# Mutating a minibinder against ferredoxin-NADP reductase

The target is a bacterial ferredoxin-NADP reductase.

Target sequence: MYKVLNKETVAPQVDALIVDAPYIASHAKAGNFIVLRIHEKGERIPLTIADSDLVKGTITLLFQKIGKTTEELGTLKKGDTIRDIAGPLGHDTPVKKYGHAVLVGGGIGSATLFPILKALKDRKNKVTVILGARNKGLLVWQDRFAEYADETILITDDGSSGKKGLVTEALKEVADSSKIDVVLAVGPIRMMQAVAELTRPSAIKTYVSLNPVMVEGTGMCGACRVSIAGKTKFACIDGPEFDAHDVDFEEIAHRLNFYKDEETESIEIFKKKKCKGKCKSKSKMKN

Starting binder: MSRREREKEILEEIYDELFTIFFALLRFYPHEVEDEEVSEELREILIHLEEILSRLKRFIRERFR

Computed backbone of the complex, before any changes:
Amino acid sequence: MYKVLNKETVAPQVDALIVDAPYIASHAKAGNFIVLRIHEKGERIPLTIADSDLVKGTITLLFQKIGKTTEELGTLKKGDTIRDIAGPLGHDTPVKKYGHAVLVGGGIGSATLFPILKALKDRKNKVTVILGARNKGLLVWQDRFAEYADETILITDDGSSGKKGLVTEALKEVADSSKIDVVLAVGPIRMMQAVAELTRPSAIKTYVSLNPVMVEGTGMCGACRVSIAGKTKFACIDGPEFDAHDVDFEEIAHRLNFYKDEETESIEIFKKKKCKGKCKSKSKMKN
Amino acid sequence: MSRREREKEILEEIYDELFTIFFALLRFYPHEVEDEEVSEELREILIHLEEILSRLKRFIRERFR
Repeated sequence: MYKVLNKETVAPQVDALIVDAPYIASHAKAGNFIVLRIHEKGERIPLTIADSDLVKGTITLLFQKIGKTTEELGTLKKGDTIRDIAGPLGHDTPVKKYGHAVLVGGGIGSATLFPILKALKDRKNKVTVILGARNKGLLVWQDRFAEYADETILITDDGSSGKKGLVTEALKEVADSSKIDVVLAVGPIRMMQAVAELTRPSAIKTYVSLNPVMVEGTGMCGACRVSIAGKTKFACIDGPEFDAHDVDFEEIAHRLNFYKDEETESIEIFKKKKCKGKCKSKSKMKN
Repeated sequence: MSRREREKEILEEIYDELFTIFFALLRFYPHEVEDEEVSEELREILIHLEEILSRLKRFIRERFR
């Protein structure tokens, strides 16, 4: 049993849980994830470890409420418990002294980058962080990133914060004005694909984290298969981080569209059960 | 409880036990294994366990739903 010590809303549909997990907190490395099960009959879902505190024995889990289990996770409050948390899992991010590292985060994918930022700074790298979202309200932890990064660039589709545009436009400007030794990108599949394509001609070492590919709400097994340089790999076993230029992003995008349909159905069933007896003819969900 | 319900519960319990073993190995690998031959053998074992878990989960879903 793992106790929830605090919960906050970080952005619309994005919550942070601080969880009492001393073993995981003391062993977690940048890039690691956990798998949790809220209750005995709950499904297991993977979440990145967005932060850890060795002294307090806590881990911070950020998640977007887009599936049945993440919706249920968002109903937990201080004093509630999570039945099982397995971790830390996954290969560690290869943190070393590269020189100039650029981190590109989109939406909830920024959660994976925060411990990586701290680890890269500890290794004396110069770190530029590019954070993207549709609008200002959907930026995640921009002030936290700015505390550690040498430079933080905010990009919004609508220009409501920082610069209007795409994260790849900001990345290109950084590449044109300075040397980039490594790029790490985590976010929507099409964003990571665009970063990979931008860095390919110059052969800039580029990693992506496929934590977002680990399907939330449908369970872990069978869903983490990815094609890497023409070979089948498993994000939970071989990853979560991979060379971005080797990833088959089209295969991943197609698979995620399939799972989105199943997640929508599971959410409708969950909300009907939650509203049983109260929400018969009035409960509607809009996409 | 019906025979069908009991069968489902037994299979779900077996799935849970296998998943516990899978996570124990997954946590051990890659963090605590430095020997390359041991590491490669554990990776192959983990892939086979993942395939077994995937197959069992699919069977339970299709057979009982």

All structures and outcomes here are computed, not measured, so real binding may differ.

## Step 1: p.Leu46Gln

Problem: Leu46, on binder helix 2, rests against target Ile237. Can polar glutamine take its place?

Solution: The mutation is predicted to destabilize the complex, and no reliable pose emerges. Ile237 probably needs a nonpolar partner. The starting binder remains the parent sequence.

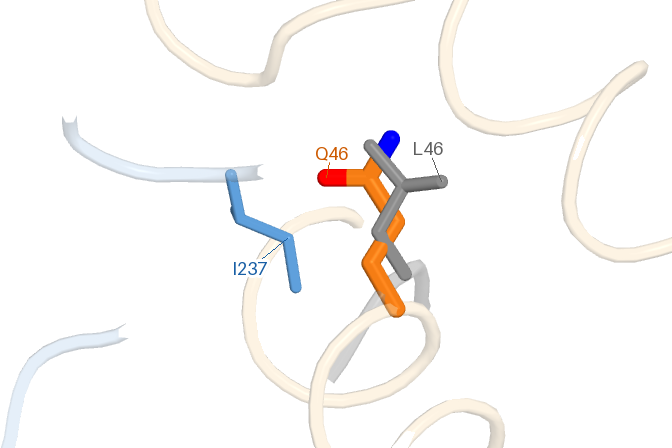
Binder p.Leu46Gln beside target Ile237, with the old side chain gray, the new one orange and the target blue. Dashes in these pictures mark polar contacts in a single prediction; the text follows the consensus of the predictions, so the two can differ.

## Step 2: p.Tyr29Glu, p.Leu46Arg, p.Glu50Ser, p.Lys57Arg

Problem: Binder Tyr29, on helix 1, touches target His91 and Ile237. On helix 2, Leu46 meets target Ile237, Glu50 meets target Phe234, and Lys57 hydrogen-bonds to the target's Thr218 backbone. What follows from replacing all four?

Solution: A large predicted loss, so the set is dropped. The binder cannot be placed with confidence. Charges around hydrophobic Ile237 are a plausible cause, though no mutation is isolated.

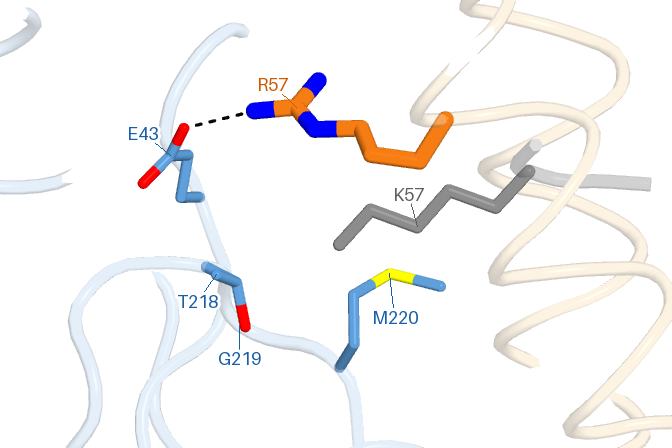
Binder p.Lys57Arg near target Glu43, Thr218, Gly219 and Met220.

## Step 3: p.Ser54Ala

Problem: Ser54, on binder helix 2, grazes target Cys221 and Gly222. Does its hydroxyl matter?

Solution: Predicted binding is about the same, and the parent sequence stays. Alanine grazes the same residues, while binder Leu26 picks up target Cys236. The hydroxyl seems dispensable.

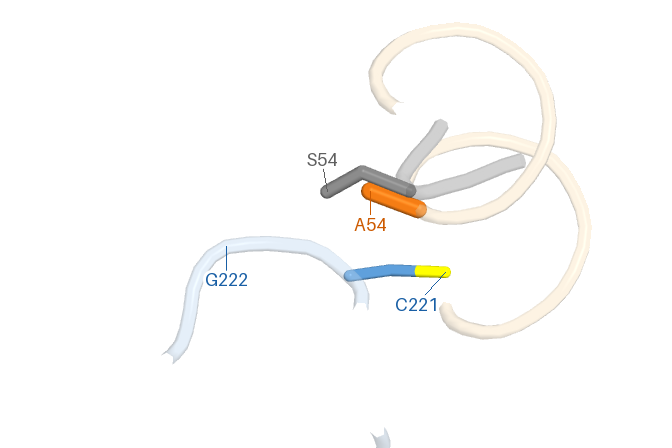
Binder p.Ser54Ala beside target Cys221 and Gly222.

## Step 4: p.Asp16Phe, p.Tyr29Phe, p.Glu50Gly, p.Leu53Ile

Problem: Asp16, on binder helix 1, forms salt bridges with target Arg37 and Arg44. Binder Tyr29 touches target His91 and Ile237, Glu50 touches target Phe234, and Leu53 has no lasting partner. How does this less polar set fare?

Solution: It is predicted to bind worse and is discarded. Phe16 trades the salt bridges for packing against target Gly42 and Glu43 and a backbone hydrogen bond to Arg44. Phe29 keeps only Ile237, Gly50 loses contact, and Ile53 brushes target Cys221. Binder Arg27 also leaves target Gly87. Any of the lost contacts could contribute, as could glycine's tendency to loosen helices.

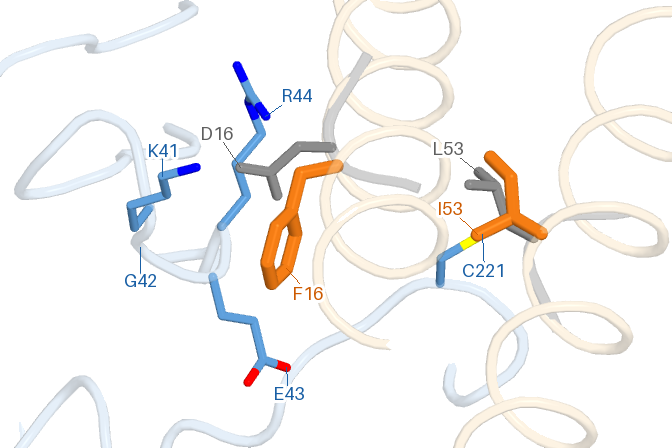
Binder p.Asp16Phe and p.Leu53Ile near target Gly42, Glu43, Arg44 and Cys221, with the old binder overlaid on the new pose.

## Step 5: p.Asp16Asn, p.Arg27Tyr, p.Glu50Leu, p.Leu53Ile

Problem: Binder Asp16 pairs with target Arg37 and Arg44, Arg27 on helix 1 lies against target Gly87, Glu50 meets target Phe234, and Leu53 lacks a steady contact. What does removing three charges do?

Solution: The prediction hardly moves, so the parent sequence stands. Asn16 hydrogen-bonds to both arginines. Tyr27 hydrogen-bonds to target Tyr23 and touches Pro88, while Leu50 meets target Met220 and Cys221. Ile53 stays unengaged, and binder Ser54 bonds to the Met220 backbone. The new contacts may simply balance the old.

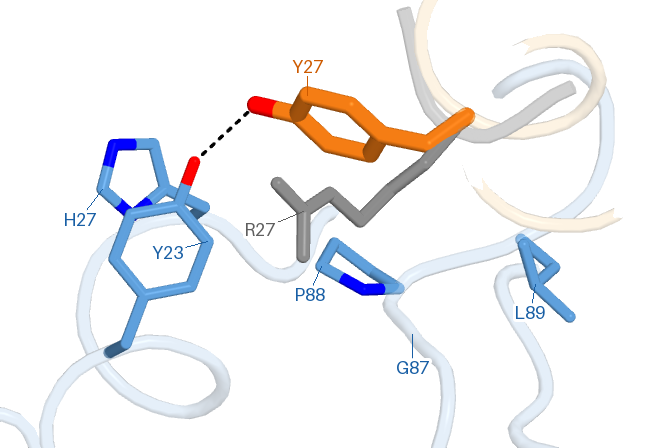
Binder p.Arg27Tyr near target Tyr23, Gly87 and Pro88.

## Step 6: p.Tyr15Lys, p.Leu26Phe, p.Arg27Lys, p.Leu46Val

Problem: On binder helix 1, Tyr15 skims target Arg44 and Cys221, Leu26 sits against target Leu89 and Ile237, and Arg27 meets target Gly87. Binder Leu46 also touches Ile237. How does reshaping these side chains turn out?

Solution: The variant is predicted to bind far worse and is set aside. Its pose is too uncertain to read. Enlarging one leucine and shortening the other may spoil the fit around Ile237, but the lysines could also contribute.

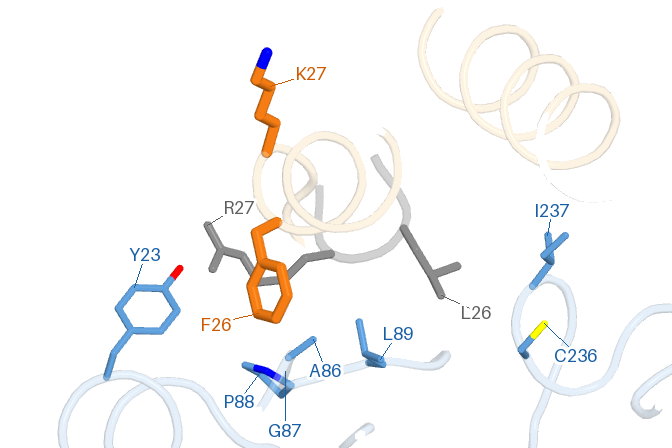
Binder p.Leu26Phe and p.Arg27Lys, overlaid on the earlier pose, near target Gly87, Leu89 and Ile237.

## Step 7: p.Ile10Phe

Problem: Ile10, on binder helix 1, makes no persistent target contact. Does a larger ring change anything?

Solution: Predicted stability is essentially unchanged, and isoleucine stays. Binder Glu50 gains contact with target Cys221, but Phe10 appears too distant to matter.

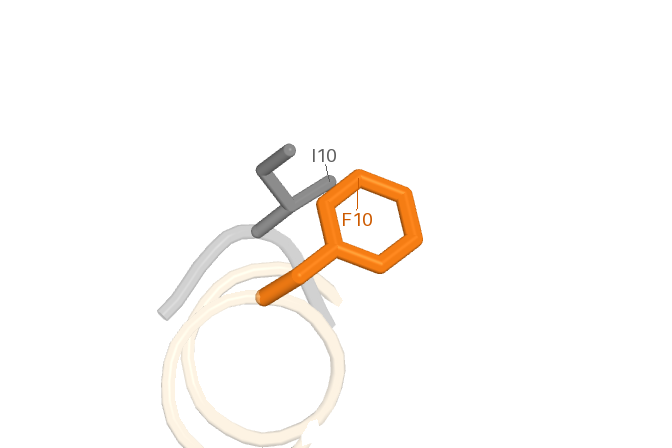
Binder p.Ile10Phe, with no target residue near enough to draw.

## Step 8: p.Glu50Leu

Problem: Binder Glu50 lies against Phe234, on a target strand. What does leucine do here alone?

Solution: It is predicted to stabilize the complex and joins the parent sequence. Leu50 touches both Phe234 and target Cys221, a nonpolar patch that probably suits it better than a carboxylate. Its companions in step 5 may have masked this benefit.

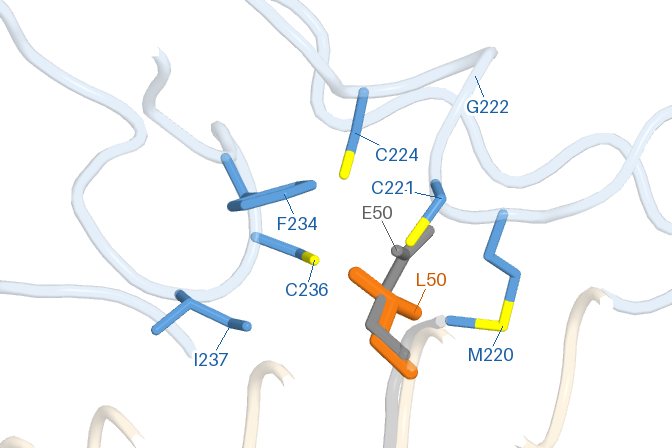
Binder p.Glu50Leu among target Cys221, Phe234, Cys236 and Ile237.

## Step 9: p.Leu26Arg, p.Tyr29Thr, p.His31Asp, p.Arg43Tyr

Problem: Binder Leu26 and Tyr29 together cover target Leu89, His91 and Ile237, and binder His31 hydrogen-bonds to the target's Gly90 backbone. Arg43, on binder helix 2, forms a salt bridge with target Asp238. What happens when all four change?

Solution: The complex is predicted to be strongly destabilized, and the parent sequence is kept. No dependable pose remains. A charge in the hydrophobic patch and the missing salt bridge are both reasonable suspects.

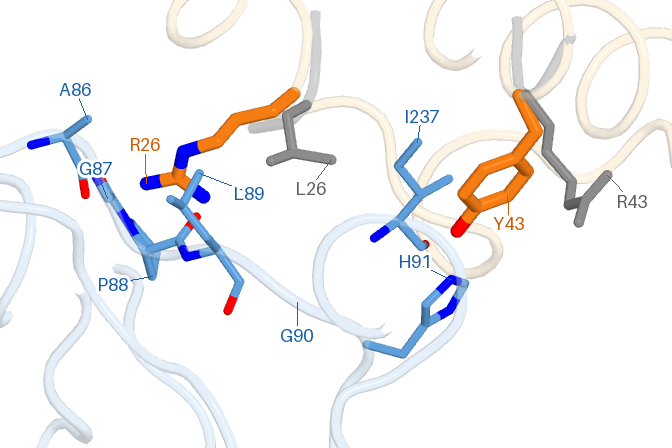
Binder p.Arg43Tyr and p.Leu26Arg, overlaid on the earlier pose, with target Leu89, Gly90, His91 and Ile237.

## Step 10: p.Lys57Asn

Problem: In the current parent sequence, Lys57 has no stable hold on the target. How does a shorter, neutral side chain compare?

Solution: It is predicted to bind about equally and is not adopted. Asn57 hydrogen-bonds to the backbone of target Gly217 and Thr218, but such bonds may only replace those with water.

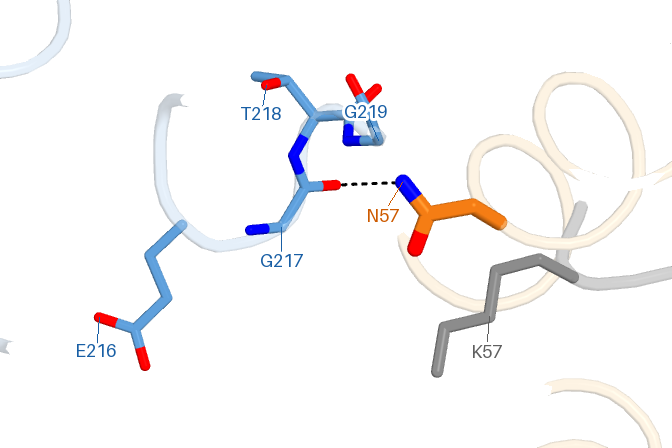
Binder p.Lys57Asn near target Gly217 and Thr218.

## Step 11: p.Phe19Glu, p.Arg27Tyr, p.Ile47Val, p.Leu53Ile

Problem: On binder helix 1, Phe19 leans on target Arg44 and Arg27 on target Gly87. On helix 2, Ile47 touches target Phe234, while Leu53 is unpartnered. What is the net effect?

Solution: Neither a predicted gain nor a loss, so nothing carries forward. Glu19 forms a salt bridge with Arg44 and touches target Met220, which Ile53 grazes. Tyr27 engages target Tyr23, Gly87 and Pro88, Val47 keeps Phe234, and binder Lys57 bonds to the target's Thr218 backbone. These added contacts do not explain the flat result.

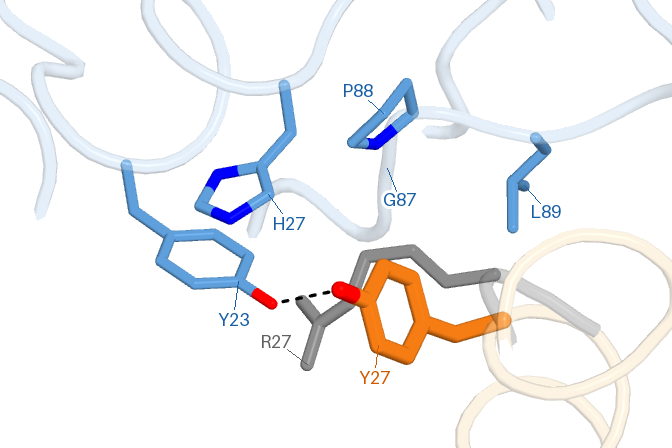
Binder p.Arg27Tyr beside target Tyr23, Gly87 and Pro88.

## Step 12: p.Phe22Leu, p.Tyr29Phe, p.Leu46Ile, p.Arg61Asp

Problem: Binder Phe22 (helix 1), Tyr29 and Leu46 surround target Ile237, with Tyr29 also reaching target His91. Binder Arg61 (helix 2) has no steady contact. How do three conservative swaps and a charge reversal fare?

Solution: They bring a predicted loss and are dropped. Phe29 and Ile46 retain Ile237, but binder Leu22 and Leu26 do not. Phe29 misses His91, and binder Leu50 shifts from target Phe234 to Ile237. This cluster seems to depend on shape as well as hydrophobicity.

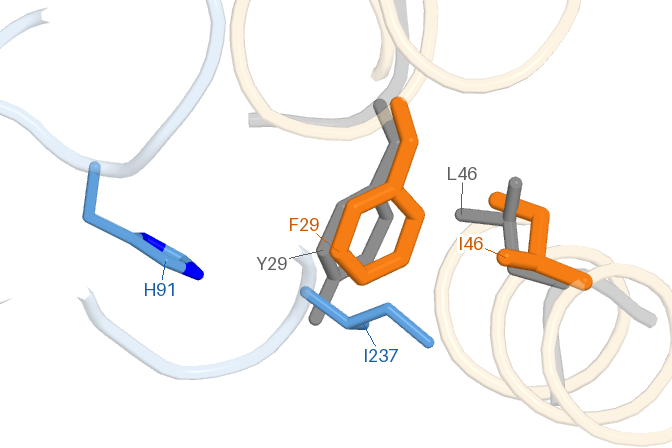
Binder p.Tyr29Phe and p.Leu46Ile with target His91 and Ile237.

## Step 13: p.Phe19Tyr

Problem: Binder Phe19 rests on Arg44, in a target loop. What does adding a hydroxyl do?

Solution: Predicted binding stays level, and phenylalanine remains. Tyr19 makes the same contact, so the hydroxyl apparently adds little.

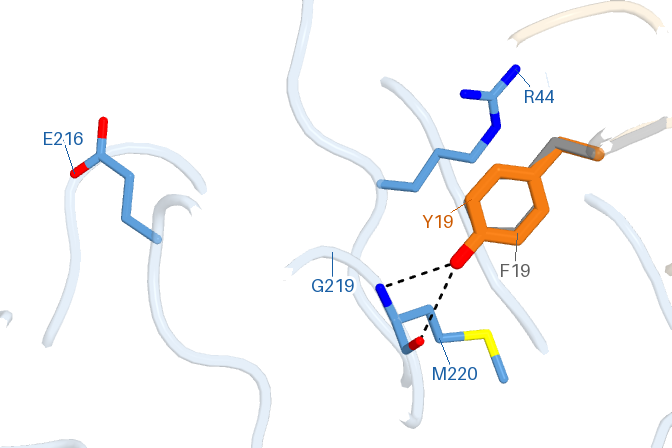
Binder p.Phe19Tyr near target Arg44, Glu216 and Met220.

## Step 14: p.Arg43Glu

Problem: Binder Arg43 pairs with target Asp238 but also sits near the target's positive Lys233. Which charge suits this spot?

Solution: Glutamate is predicted to bind far worse, so arginine stays. Although the new pose is unreliable, the likely cause is that attraction to Asp238 becomes repulsion, which Lys233 cannot offset.

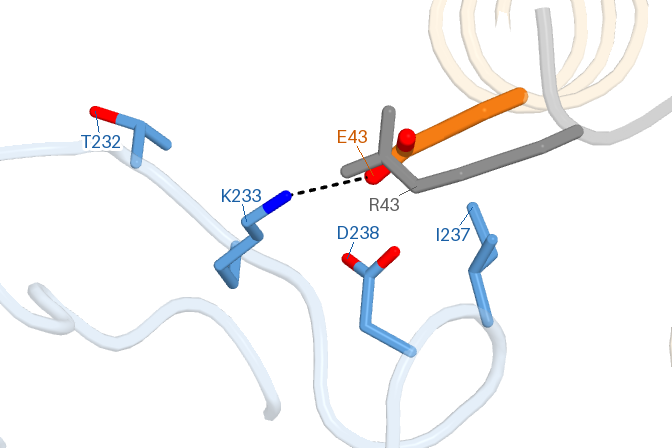
Binder p.Arg43Glu near target Lys233 and Asp238.

## Step 15: p.Phe19Glu

Problem: Binder Phe19 lies against target Arg44. How does an opposite charge, introduced alone, compare with the ring?

Solution: Predicted stability is much the same, leaving the parent sequence unchanged. Glu19 keeps the contact and adds a salt bridge. Binder Thr20 also bonds to Arg44, and binder Ser54 meets target Cys221. The cost of stripping water from the charges may cancel their attraction.

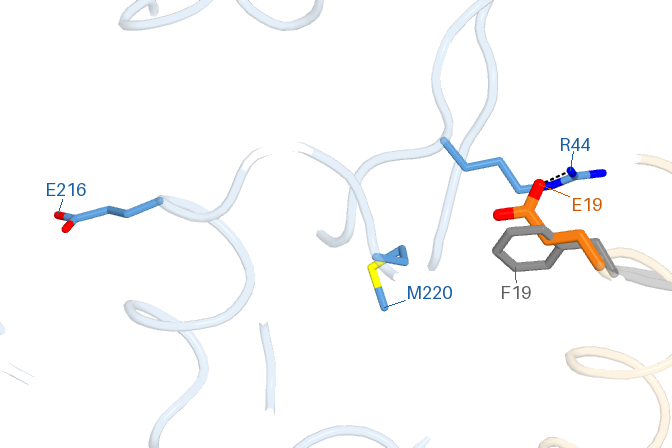
Binder p.Phe19Glu near target Arg44, Glu216 and Met220.

## Step 16: p.Pro30His

Problem: Pro30, late in binder helix 1, touches the target loop at Gly90 and His91. What happens with histidine there?

Solution: A large predicted gain brings His30 into the parent sequence. It packs along target Leu89, Gly90 and His91 and hydrogen-bonds to the backbones of Gly90 and Ile237. Binder His31 moves its hydrogen bond from Gly90 to the target's Pro88 backbone. Histidine probably helps by bridging two target segments through bonds that proline's side chain cannot make.

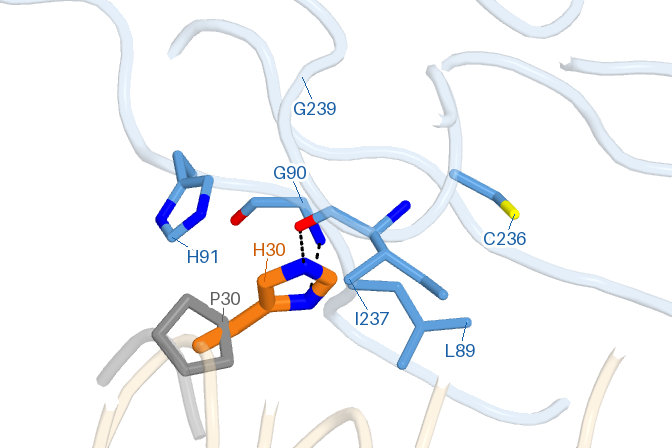
Binder p.Pro30His among target Leu89, Gly90, His91 and Ile237.

## Step 17: p.Asp16Ser, p.Phe23Leu, p.Glu41Val, p.Ile47Val

Problem: On binder helix 1, Asp16 pairs with target Arg37 and Arg44, and Phe23 covers target Val35, Arg44, Ala86 and Leu89. On helix 2, Glu41 is unengaged and Ile47 meets target Phe234. What do smaller side chains do?

Solution: The variant is predicted to bind better and becomes the parent sequence. Ser16 hydrogen-bonds to both arginines, Leu23 keeps Val35 and Ala86, Val47 keeps Phe234, and Val41 stays unengaged. Binder Tyr15 and Phe19 reach target Glu216, and binder Thr20 bonds to Arg44, though binder Arg43 loses packing against target Asp238. Helix 1 may settle more snugly, but no single mutation can take the credit.

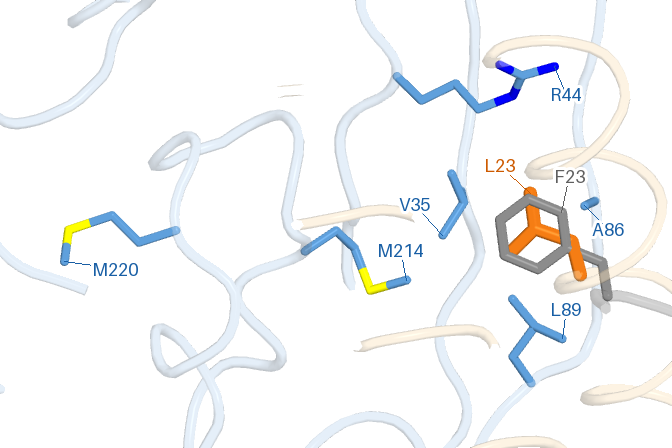
Binder p.Phe23Leu near target Val35, Arg44, Ala86 and Leu89.

## The resulting design

The best design combines the mutations of steps 8, 16 and 17. It has a confidently modelled interface and is predicted to bind far better than the start.

Final binder: MSRREREKEILEEIYSELFTIFLALLRFYHHEVEDEEVSEVLREILVHLLEILSRLKRFIRERFR

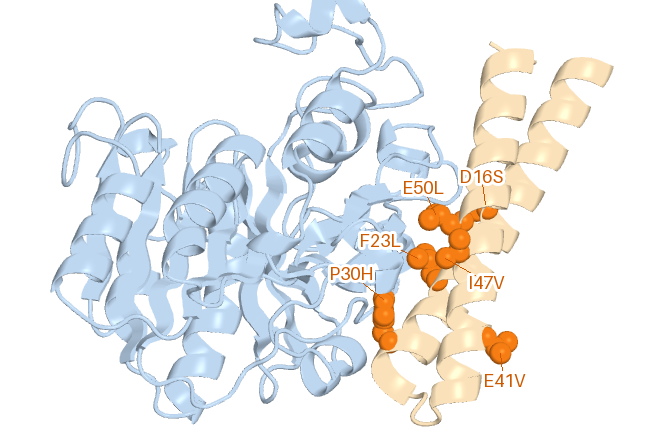
The final complex, with the target pale blue, the binder pale orange and side chains that differ from the start as orange spheres.

## What this target wants

The predictions favor a closely fitted cluster of binder Phe22, Leu26, Tyr29 and Leu46 around target Ile237. Single mutations give the clearest support for three more binder residues: histidine at 30 to bond with the target backbone, leucine at 50 against target Phe234, and positive arginine at 43 opposite target Asp238.

With less certainty, they favor a small polar residue at binder position 16, facing target Arg37 and Arg44, and aliphatic side chains at 23 and 47. Binder positions 10, 19, 54 and 57 tolerate the substitutions tried, and extra polar contacts from 19 or 57 bring no predicted gain.

They disfavor a negative charge at binder position 43, a polar residue at 46, and sets of mutations that charge or reshape the cluster around target Ile237.